User: The target is an archaeal ArnR1-like winged helix-turn-helix domain-containing protein.

Target sequence: MTNFAEKYLKDTLKAIYSFGSNLITVRRIRTYLRIKGSDRSKISLISRSLKLLERDGFLKRNGSRNPMSYKIVFLKEELTIPEIVFCIMKEKKISR

Starting nanobody, numbered sequentially along the chain: QVQLVESGGGLVQAGGSLRLSCAASGYTDGIRIMGWFRQAPGKEREGVAAMNGGGTEILYADSVKGRFTISRDKGKNTVYLQMDSLKPEDTATYYCAALYLNRAGQLLVQWGQGTQVTVSS

Computed backbone of the complex, before any changes:
């Protein structure tokens, strides 16, 4: 994983933990992280982080599509943020 | 409910090898990720190696790359950690973990009891 992708996954998780788990959107995460709505590259990193978390079962879509929203379905006491990042880092090009 | 049984820890000299095993039983269809974590006294638990349920994606901690290999039995829910070129800093309690989805769609963690690995100089 690149340092930026790992950073944004960590920051996204910190934002999620601050909200509780019921309504997670790119906008809410961006606002918490003080990222401007015009910063397309950072917003893309947040969106990718949410997709990775959903892929591996940490988030579930609420069914809304404008905007896409998620709820946390993983108990945050089970793993720390670094441990969750470790578990889902498919973006690292790691062979066996 | 998932149950994990670990084995294979022990005392070994630096440069030596050990093979840890973790057998999962019970409701294994929901397992998404299996892996190994470790914790030395006075330190935070850290991830060592992880594998997705299909075995197609593997991740290692930087400190163990090239020395440790995670693998699984074909057709079984047993994962292994082959630990070669062991160093004293690898001394820790090693825990198997399974991340699994229950029927309600919640992602849960099952931990093993831990197995001690001690590497002497």
């Amino acid at each position: 994983m690149t340092n930026f992708a790992e950073k944004y996954l960590k920051d996204t998780l910190k934002a999620i933990y601050s909200f509780g788990s019921n309504l997670i959107t790119v906008r809410r995460i961006r606002t918490y992280l003080r990222i401007k709505g015009s910063d397309r590259s950072k917003i893309s990193l947040i969106s990718r982080s949410l997709k990775l978390l959903e892929r591996d079962g940490f988030l579930k879509r609420n069914g809304s599509r404008n905007p896409m929203s998620y709820k946390i379905v993983f108990l945050k006491e089970e793993l720390t943020i670094p441990e969750i990042v470790f578990c889902i880092m498919k973006e690292k090009k790691i062979s066996r | 409910q998932v149950q994990l049984v670990e084995s294979g820890g022990g005392l070994v000299q630096a440069g030596g090898s050990l093979r840890l095993s973790c057998a999962a039983s019970g409701y294994t269809d929901g397992i998404r990720i299996m892996g190994w974590f470790r914790q030395a006294p006075g330190k935070e638990r850290e991830g060592v190696a992880a594998m997705n349920g299909g075995g197609t994606e593997i991740l290692y901690a930087d400190s163990v790359k090239g020395r440790f290999t995670i693998s699984r039995d074909k057709g079984k829910n047993t994962v292994y950690l082959q630990m070669d070129s062991l160093k004293p800093e690898d001394t820790a309690t090693y825990y198997c973990a399974a991340l699994y989805l229950n029927r309600a769609g919640q992602l849960l963690v099952q931990w093993g009891q831990g197995t001690q690995v001690t590497v002497s100089s």

Advisor: All structures and binding outcomes here are computational predictions, and none has been measured.

User: The first step is Ala50Gly, in the binder's CDR2, where alanine rests against the target's Phe86. Does this mutation weaken binding?

Advisor: Yes, predicted binding is far weaker. The variant has no reliable docked structure. Losing the methyl group may remove a snug contact with the ring and loosen the binder's backbone.

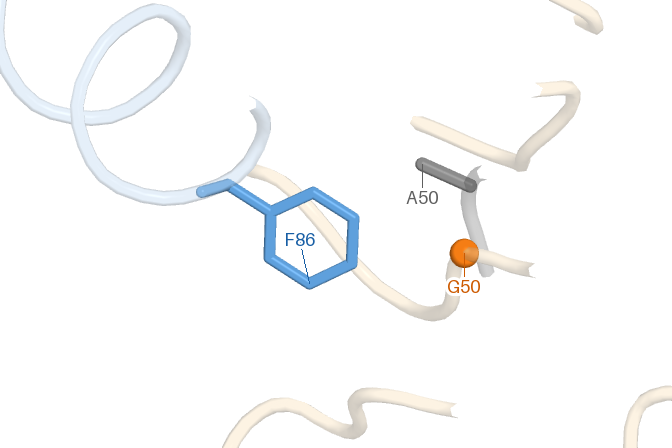
Ala50Gly beside the target's Phe86, with the old side chain gray, the new one orange and target residues blue. The close-ups each come from a single predicted structure, whose polar contacts are dashed; the description keeps to bonds found in a majority of the models.

User: In CDR3, Gln106 only grazes the target's Val73. Would Gln106Trp bind more weakly or more strongly?

Advisor: More strongly, the prediction says, so this variant becomes the parent sequence. Tryptophan lies against the target's Val73, Phe74 and Leu75. Its broad ring probably covers this hydrophobic loop as a polar glutamine cannot.

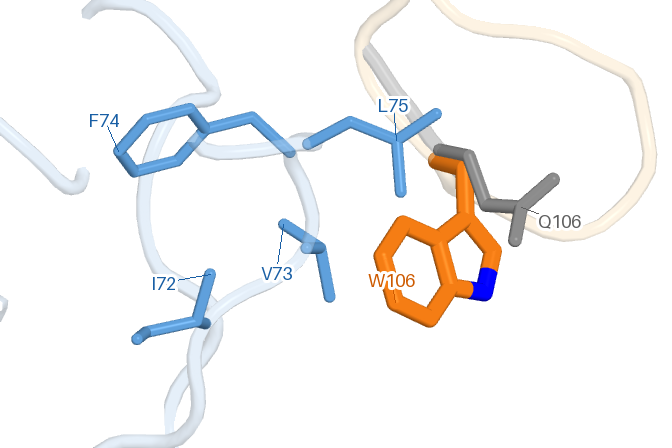
Gln106Trp with target residues Ile72 to Leu75.

User: Val109 in CDR3 sits against the target's Glu78 and Leu79. How does predicted affinity change with Val109Ala?

Advisor: It falls, so valine stays. Alanine keeps the Glu78 contact but loses Leu79, apparently too short to reach that nonpolar partner.

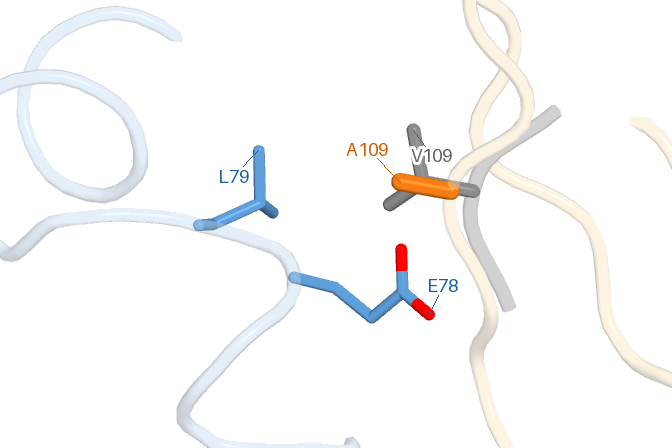
Val109Ala with the target's Glu78 and Leu79.

User: Ile33 in CDR1 brushes the target's Cys87. Is Ile33Tyr enhancing, neutral or detrimental?

Advisor: Detrimental, as modelled. Tyrosine only skims the target's Asp56 and Cys87, while the binder's Trp111 loses its packing on the target's Leu79. The larger ring may nudge the binder out of position.

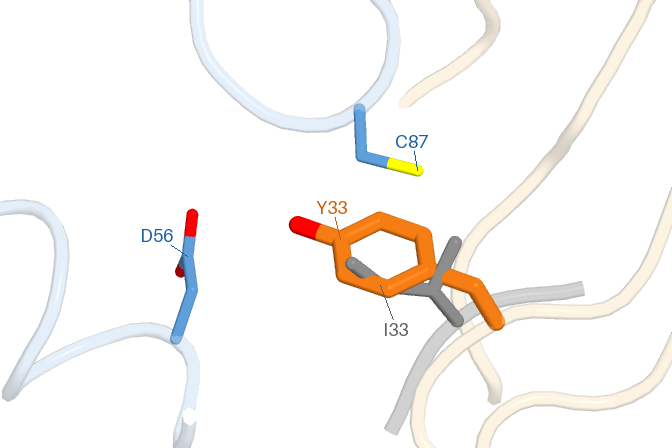
Ile33Tyr with the target's Asp56 and Cys87.

User: Does Val109His, replacing the valine that contacts the target's Glu78 and Leu79, make a weaker binder?

Advisor: Yes, much weaker by prediction, and the complex cannot be modelled with confidence. Together with the alanine result, this suggests that the site needs some nonpolar bulk but cannot accommodate a polar ring.

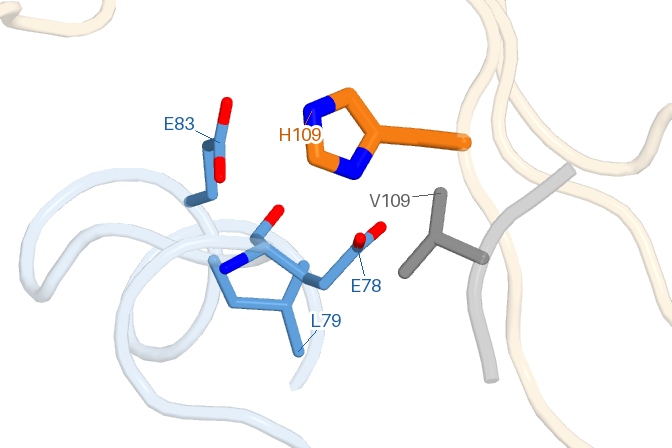
Val109His with the target's Glu78, Leu79 and Glu83.

User: Met34 in CDR1 makes no lasting contact with the target. Would Met34Ser bind more weakly or more strongly than the parent sequence?

Advisor: Stronger binding is predicted, and the mutation joins Trp106 in the parent sequence. Serine makes no lasting contact either, so the contacts do not explain the gain. An indirect effect on the shape of CDR1 is possible.

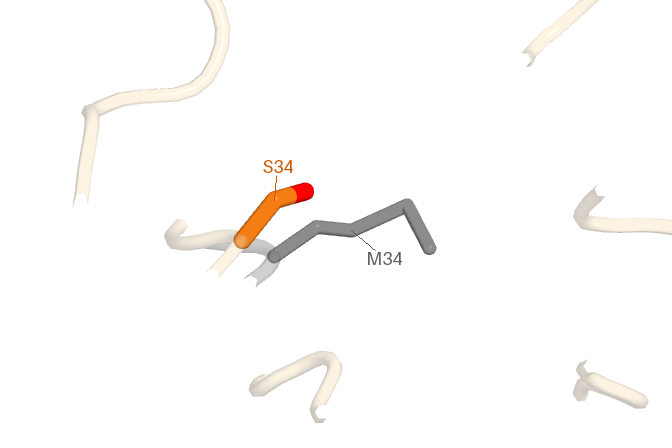
Met34Ser, with no target residue close enough to draw.

User: Leu107 in CDR3 nestles against the target's Gly57, Phe58 and Phe74, and forms a backbone-to-backbone hydrogen bond with its Val73. What does Leu107Tyr do to predicted affinity?

Advisor: It drops sharply, and no dependable binding arrangement emerges. Leucine seems well fitted to this hydrophobic niche. A longer, rigid tyrosine could crowd it and pull the paired backbones apart.

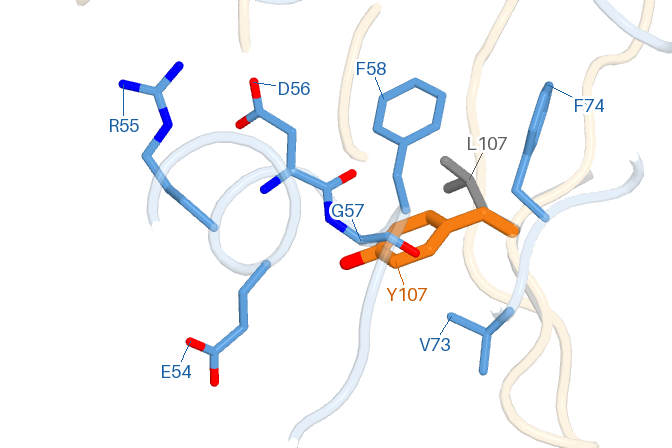
Leu107Tyr laid onto the earlier design's pose, with target residues including Gly57, Phe58, Val73 and Phe74.

User: The binder's Trp106 covers the target's Val73, Phe74 and Leu75. How would you classify Trp106Arg?

Advisor: Strongly detrimental in the prediction. Arginine only grazes Val73 and Leu75 and loses Phe74. The binder's Val109 gains a backbone hydrogen bond to the target's Glu78, but that does not appear to compensate. A flexible, charged chain is probably a poor cover for this greasy patch.

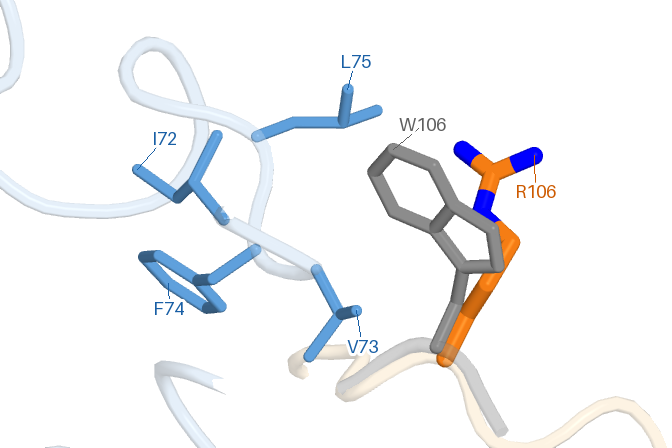
Trp106Arg with target residues Ile72 to Leu75.

User: Gly54 in CDR2 has no steady partner on the target. Is Gly54Asp a weaker binder?

Advisor: No, it is predicted to be stronger, and the parent sequence now carries Trp106, Ser34 and Asp54. Aspartate has no steady partner either, so the cause is uncertain. It might settle the loop, or its negative charge might suit the lysine-rich end of the target.

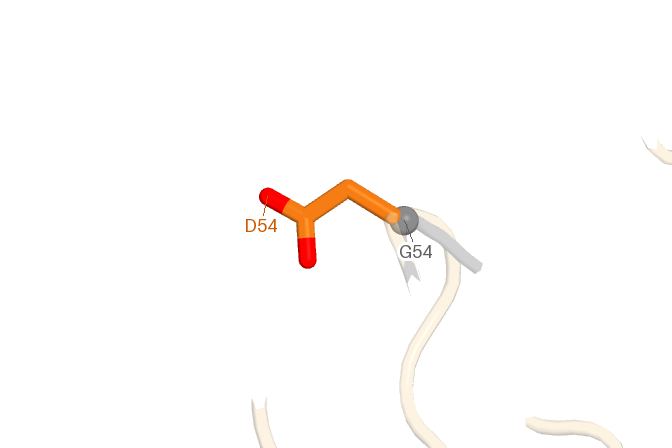
Gly54Asp, with no target residue near enough to show.

User: Leu101 in CDR3 lightly touches the target's Gly57. Would Leu101Phe be weaker or stronger?

Advisor: Weaker, according to the prediction, so leucine stays. Phenylalanine actually packs more fully against Gly57, which leaves the loss unexplained by contacts. More contact does not necessarily mean a better fit.

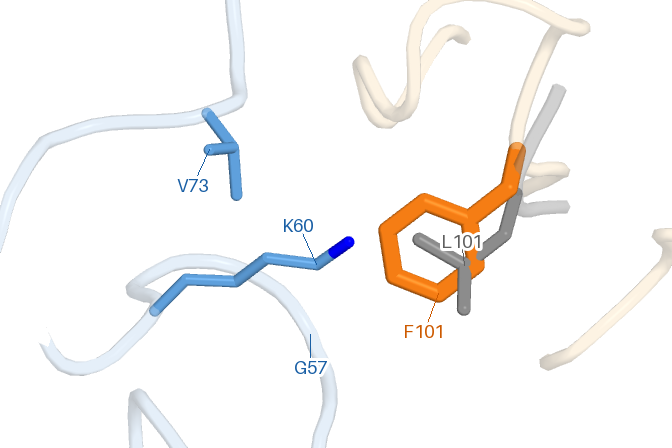
Leu101Phe with the target's Gly57, Lys60 and Val73.

User: Gly55 in CDR2 just brushes the target's Lys93. Describe the change in predicted affinity with Gly55Trp.

Advisor: It falls steeply. Tryptophan merely skims the target's Ile94, against which the binder's Ile58 now packs. The binder's Ala50 and Asn52 lose the target's Lys90, and its Thr56 loses a backbone hydrogen bond with Lys93. The binder's Lys65 also comes near the target's like-charged Lys92. Replacing a flexible glycine with so much bulk probably disrupts how CDR2 lines up with the target's tail.

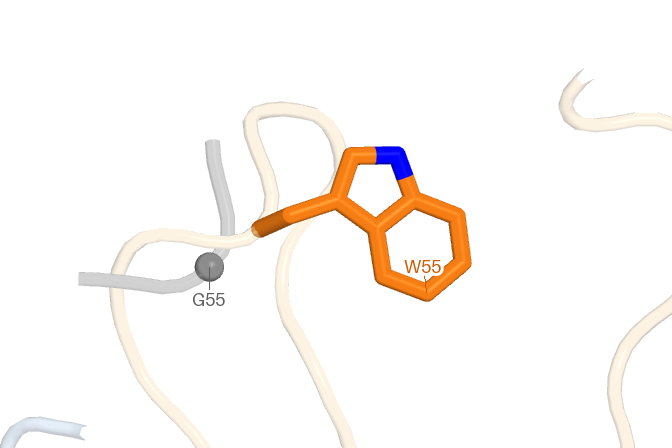
Gly55Trp, with no target residue within drawing range.

User: Is Trp106Phe enhancing, neutral or detrimental, given the tryptophan's contacts with the target's Val73, Phe74 and Leu75?

Advisor: The prediction is detrimental. Phenylalanine holds on to Val73 alone. It is aromatic and hydrophobic, but its single ring seems too small to span the patch.

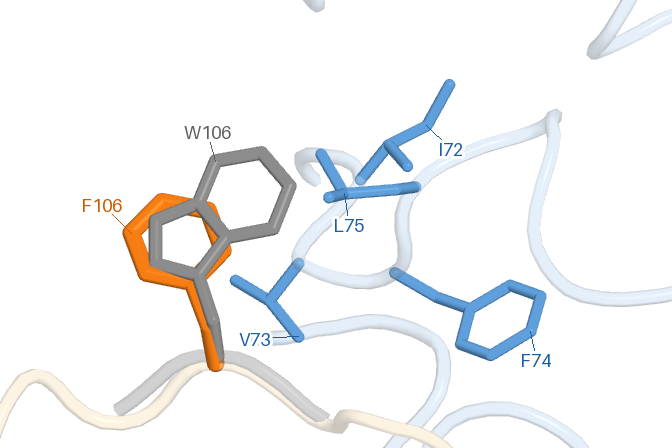
Trp106Phe with target residues Ile72 to Leu75.

User: Leu108 in CDR3 makes slight contact with the target's Glu78. Does Leu108Val weaken binding?

Advisor: No, predicted binding is about the same, and the parent sequence keeps leucine. Valine makes the same glancing contact, suggesting that this side chain contributes little despite lying between two sensitive positions.

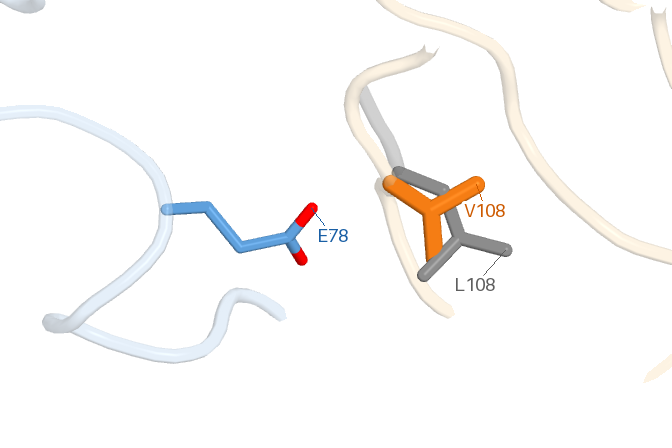
Leu108Val with the target's Glu78.

User: In the current parent sequence, Val109 meets the target's Phe74 as well as Glu78 and Leu79. Would Val109Arg bind more weakly or more strongly?

Advisor: Far more weakly, by prediction, with no trustworthy model of the complex. The nearby glutamate might seem to invite a positive charge, but arginine is probably too long and polar for the space beside Phe74 and Leu79. Alanine, histidine and arginine all fall short of valine.

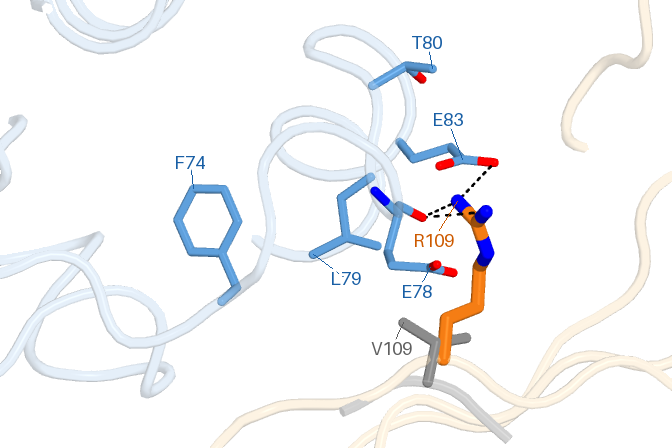
Val109Arg with target residues including Phe74, Glu78, Leu79 and Glu83.

User: What happens to predicted affinity with Trp106Tyr, replacing the ring that lies across the target's Val73, Phe74 and Leu75?

Advisor: It declines. Like phenylalanine, tyrosine packs only against Val73. The hydroxyl apparently cannot stand in for a second ring, and tryptophan is the only residue tried here that covers all three partners.

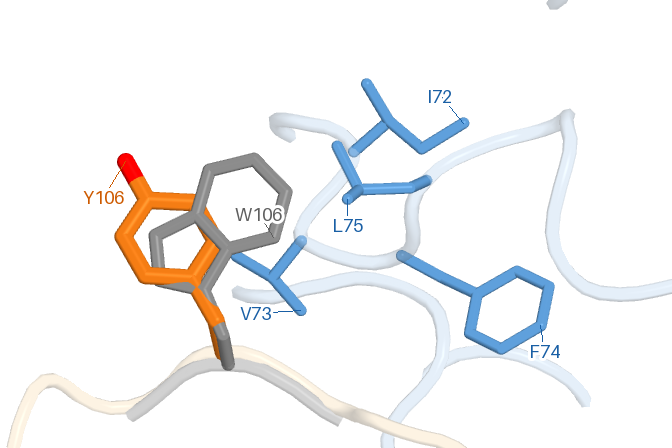
Trp106Tyr with target residues Ile72 to Leu75.

User: Leu99 in CDR3 is in close contact with the target's Phe58, Leu79 and Cys87. How would you classify Leu99Ile?

Advisor: Severely detrimental, as computed. Isoleucine retains only Cys87. The binder's Arg32 also loses its hydrogen bond to the backbone of the target's Arg55, while the binder's Ala50 and Val109 lose the target's Lys90 and Phe74, respectively. The two side chains are the same size, so shape is the likely cause: isoleucine branches nearer the backbone and may seat the whole binder differently.

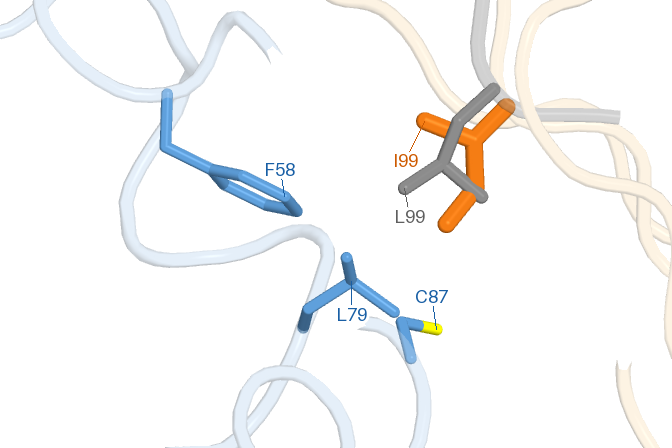
Leu99Ile with the target's Phe58, Leu79 and Cys87.

User: The binder's Ile33 now packs against the target's Asp56 and Cys87. Does Ile33Tyr weaken this parent sequence?

Advisor: Yes, and the predicted loss is large this time. Tyrosine moves onto the target's Lys90. The binder's framework residues Phe37 and Trp111 gain packing on the target's Phe86 and Glu83, respectively. However, CDR2 loses Asn52's contact with the target's Lys90, Thr56's backbone bond with Lys93, and Glu57's salt bridge with Arg55. In both backgrounds, the ring seems to displace contacts elsewhere.

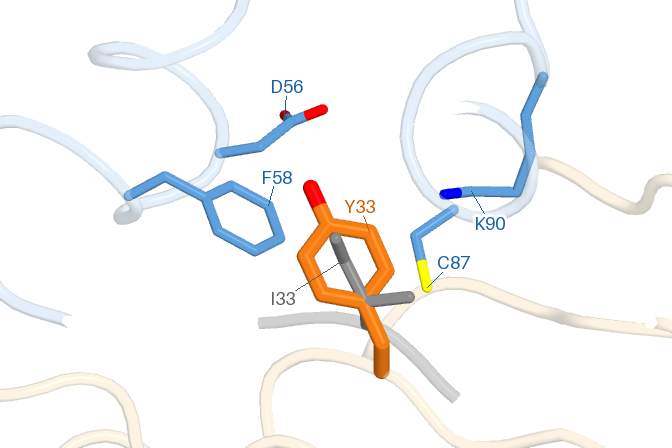
Ile33Tyr with the target's Asp56, Phe58, Cys87 and Lys90.

User: Thr56 in CDR2 forms a backbone-to-backbone hydrogen bond with the target's Lys93. Would Thr56Ser be weaker or stronger?

Advisor: Probably neither: the predictions are roughly equal, and threonine stays. Serine preserves the bond, presumably because a main-chain interaction has little need of threonine's methyl group.

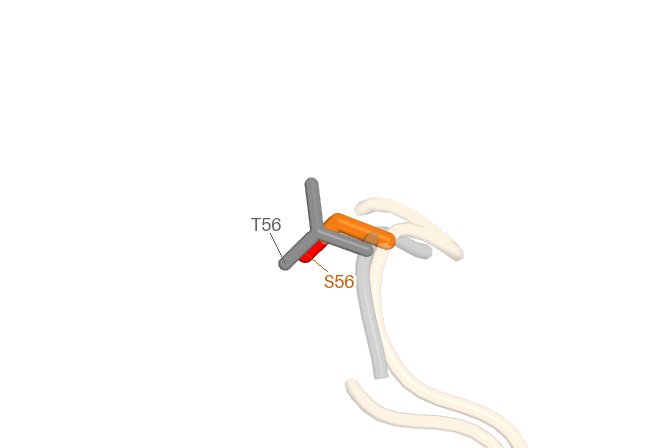
Thr56Ser, with no target residue drawn.

User: Arg32 in CDR1 hydrogen-bonds to the backbone of the target's Arg55. How does Arg32Tyr change predicted affinity?

Advisor: It falls a long way, and the variant cannot be placed reliably on the target. Tyrosine probably lacks the flexible reach and the hydrogen-bond donors that let arginine engage that backbone.

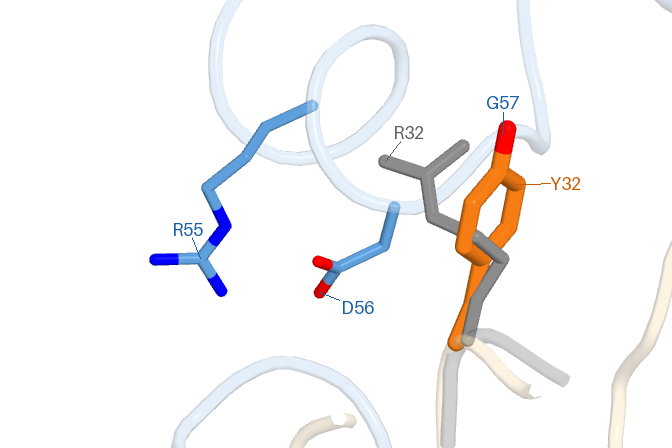
Arg32Tyr laid onto the earlier design's pose, with the target's Arg55, Asp56 and Gly57.

User: Which design comes out best overall?

Advisor: The one carrying Met34Ser, Gly54Asp and Gln106Trp. It is predicted to bind far better than the starting nanobody, and its interface is modelled with confidence.

Final sequence: QVQLVESGGGLVQAGGSLRLSCAASGYTDGIRISGWFRQAPGKEREGVAAMNGDGTEILYADSVKGRFTISRDKGKNTVYLQMDSLKPEDTATYYCAALYLNRAGWLLVQWGQGTQVTVSS

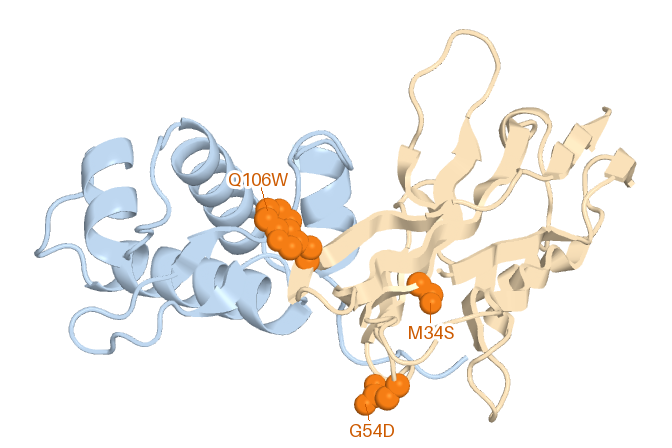
The whole final complex, with the target pale blue, the binder pale orange and the side chains that differ from the start as orange spheres.

User: What does this target want from a binder?

Advisor: The predictions favor closely fitted hydrophobic side chains in CDR3. Trp106 spans the target's Val73, Phe74 and Leu75, Leu99 reaches its Phe58, Leu79 and Cys87, Leu107 sits by its Phe58 and Phe74, and the compact Val109 meets its Phe74 and Leu79.

In CDR1, they favor Arg32 for the hydrogen bond to the target's backbone, and isoleucine over tyrosine at 33. In CDR2, they favor Ala50 against the target's Phe86, glycine at 55, and backbone pairing with the target's Glu91 and Lys93. The binder's Arg45 and Glu57 form modelled salt bridges with the target's Glu83 and Arg55, though neither was varied. Ser34 and Asp54 help without steady contact, while binder positions 56 and 108 tolerate the conservative swaps tried.

The predictions argue against arginine or smaller rings at binder position 106, isoleucine at 99, glycine at 50, a shorter or bulky polar side chain at 109, and the aromatic replacements tried at 32, 33, 55, 101 and 107.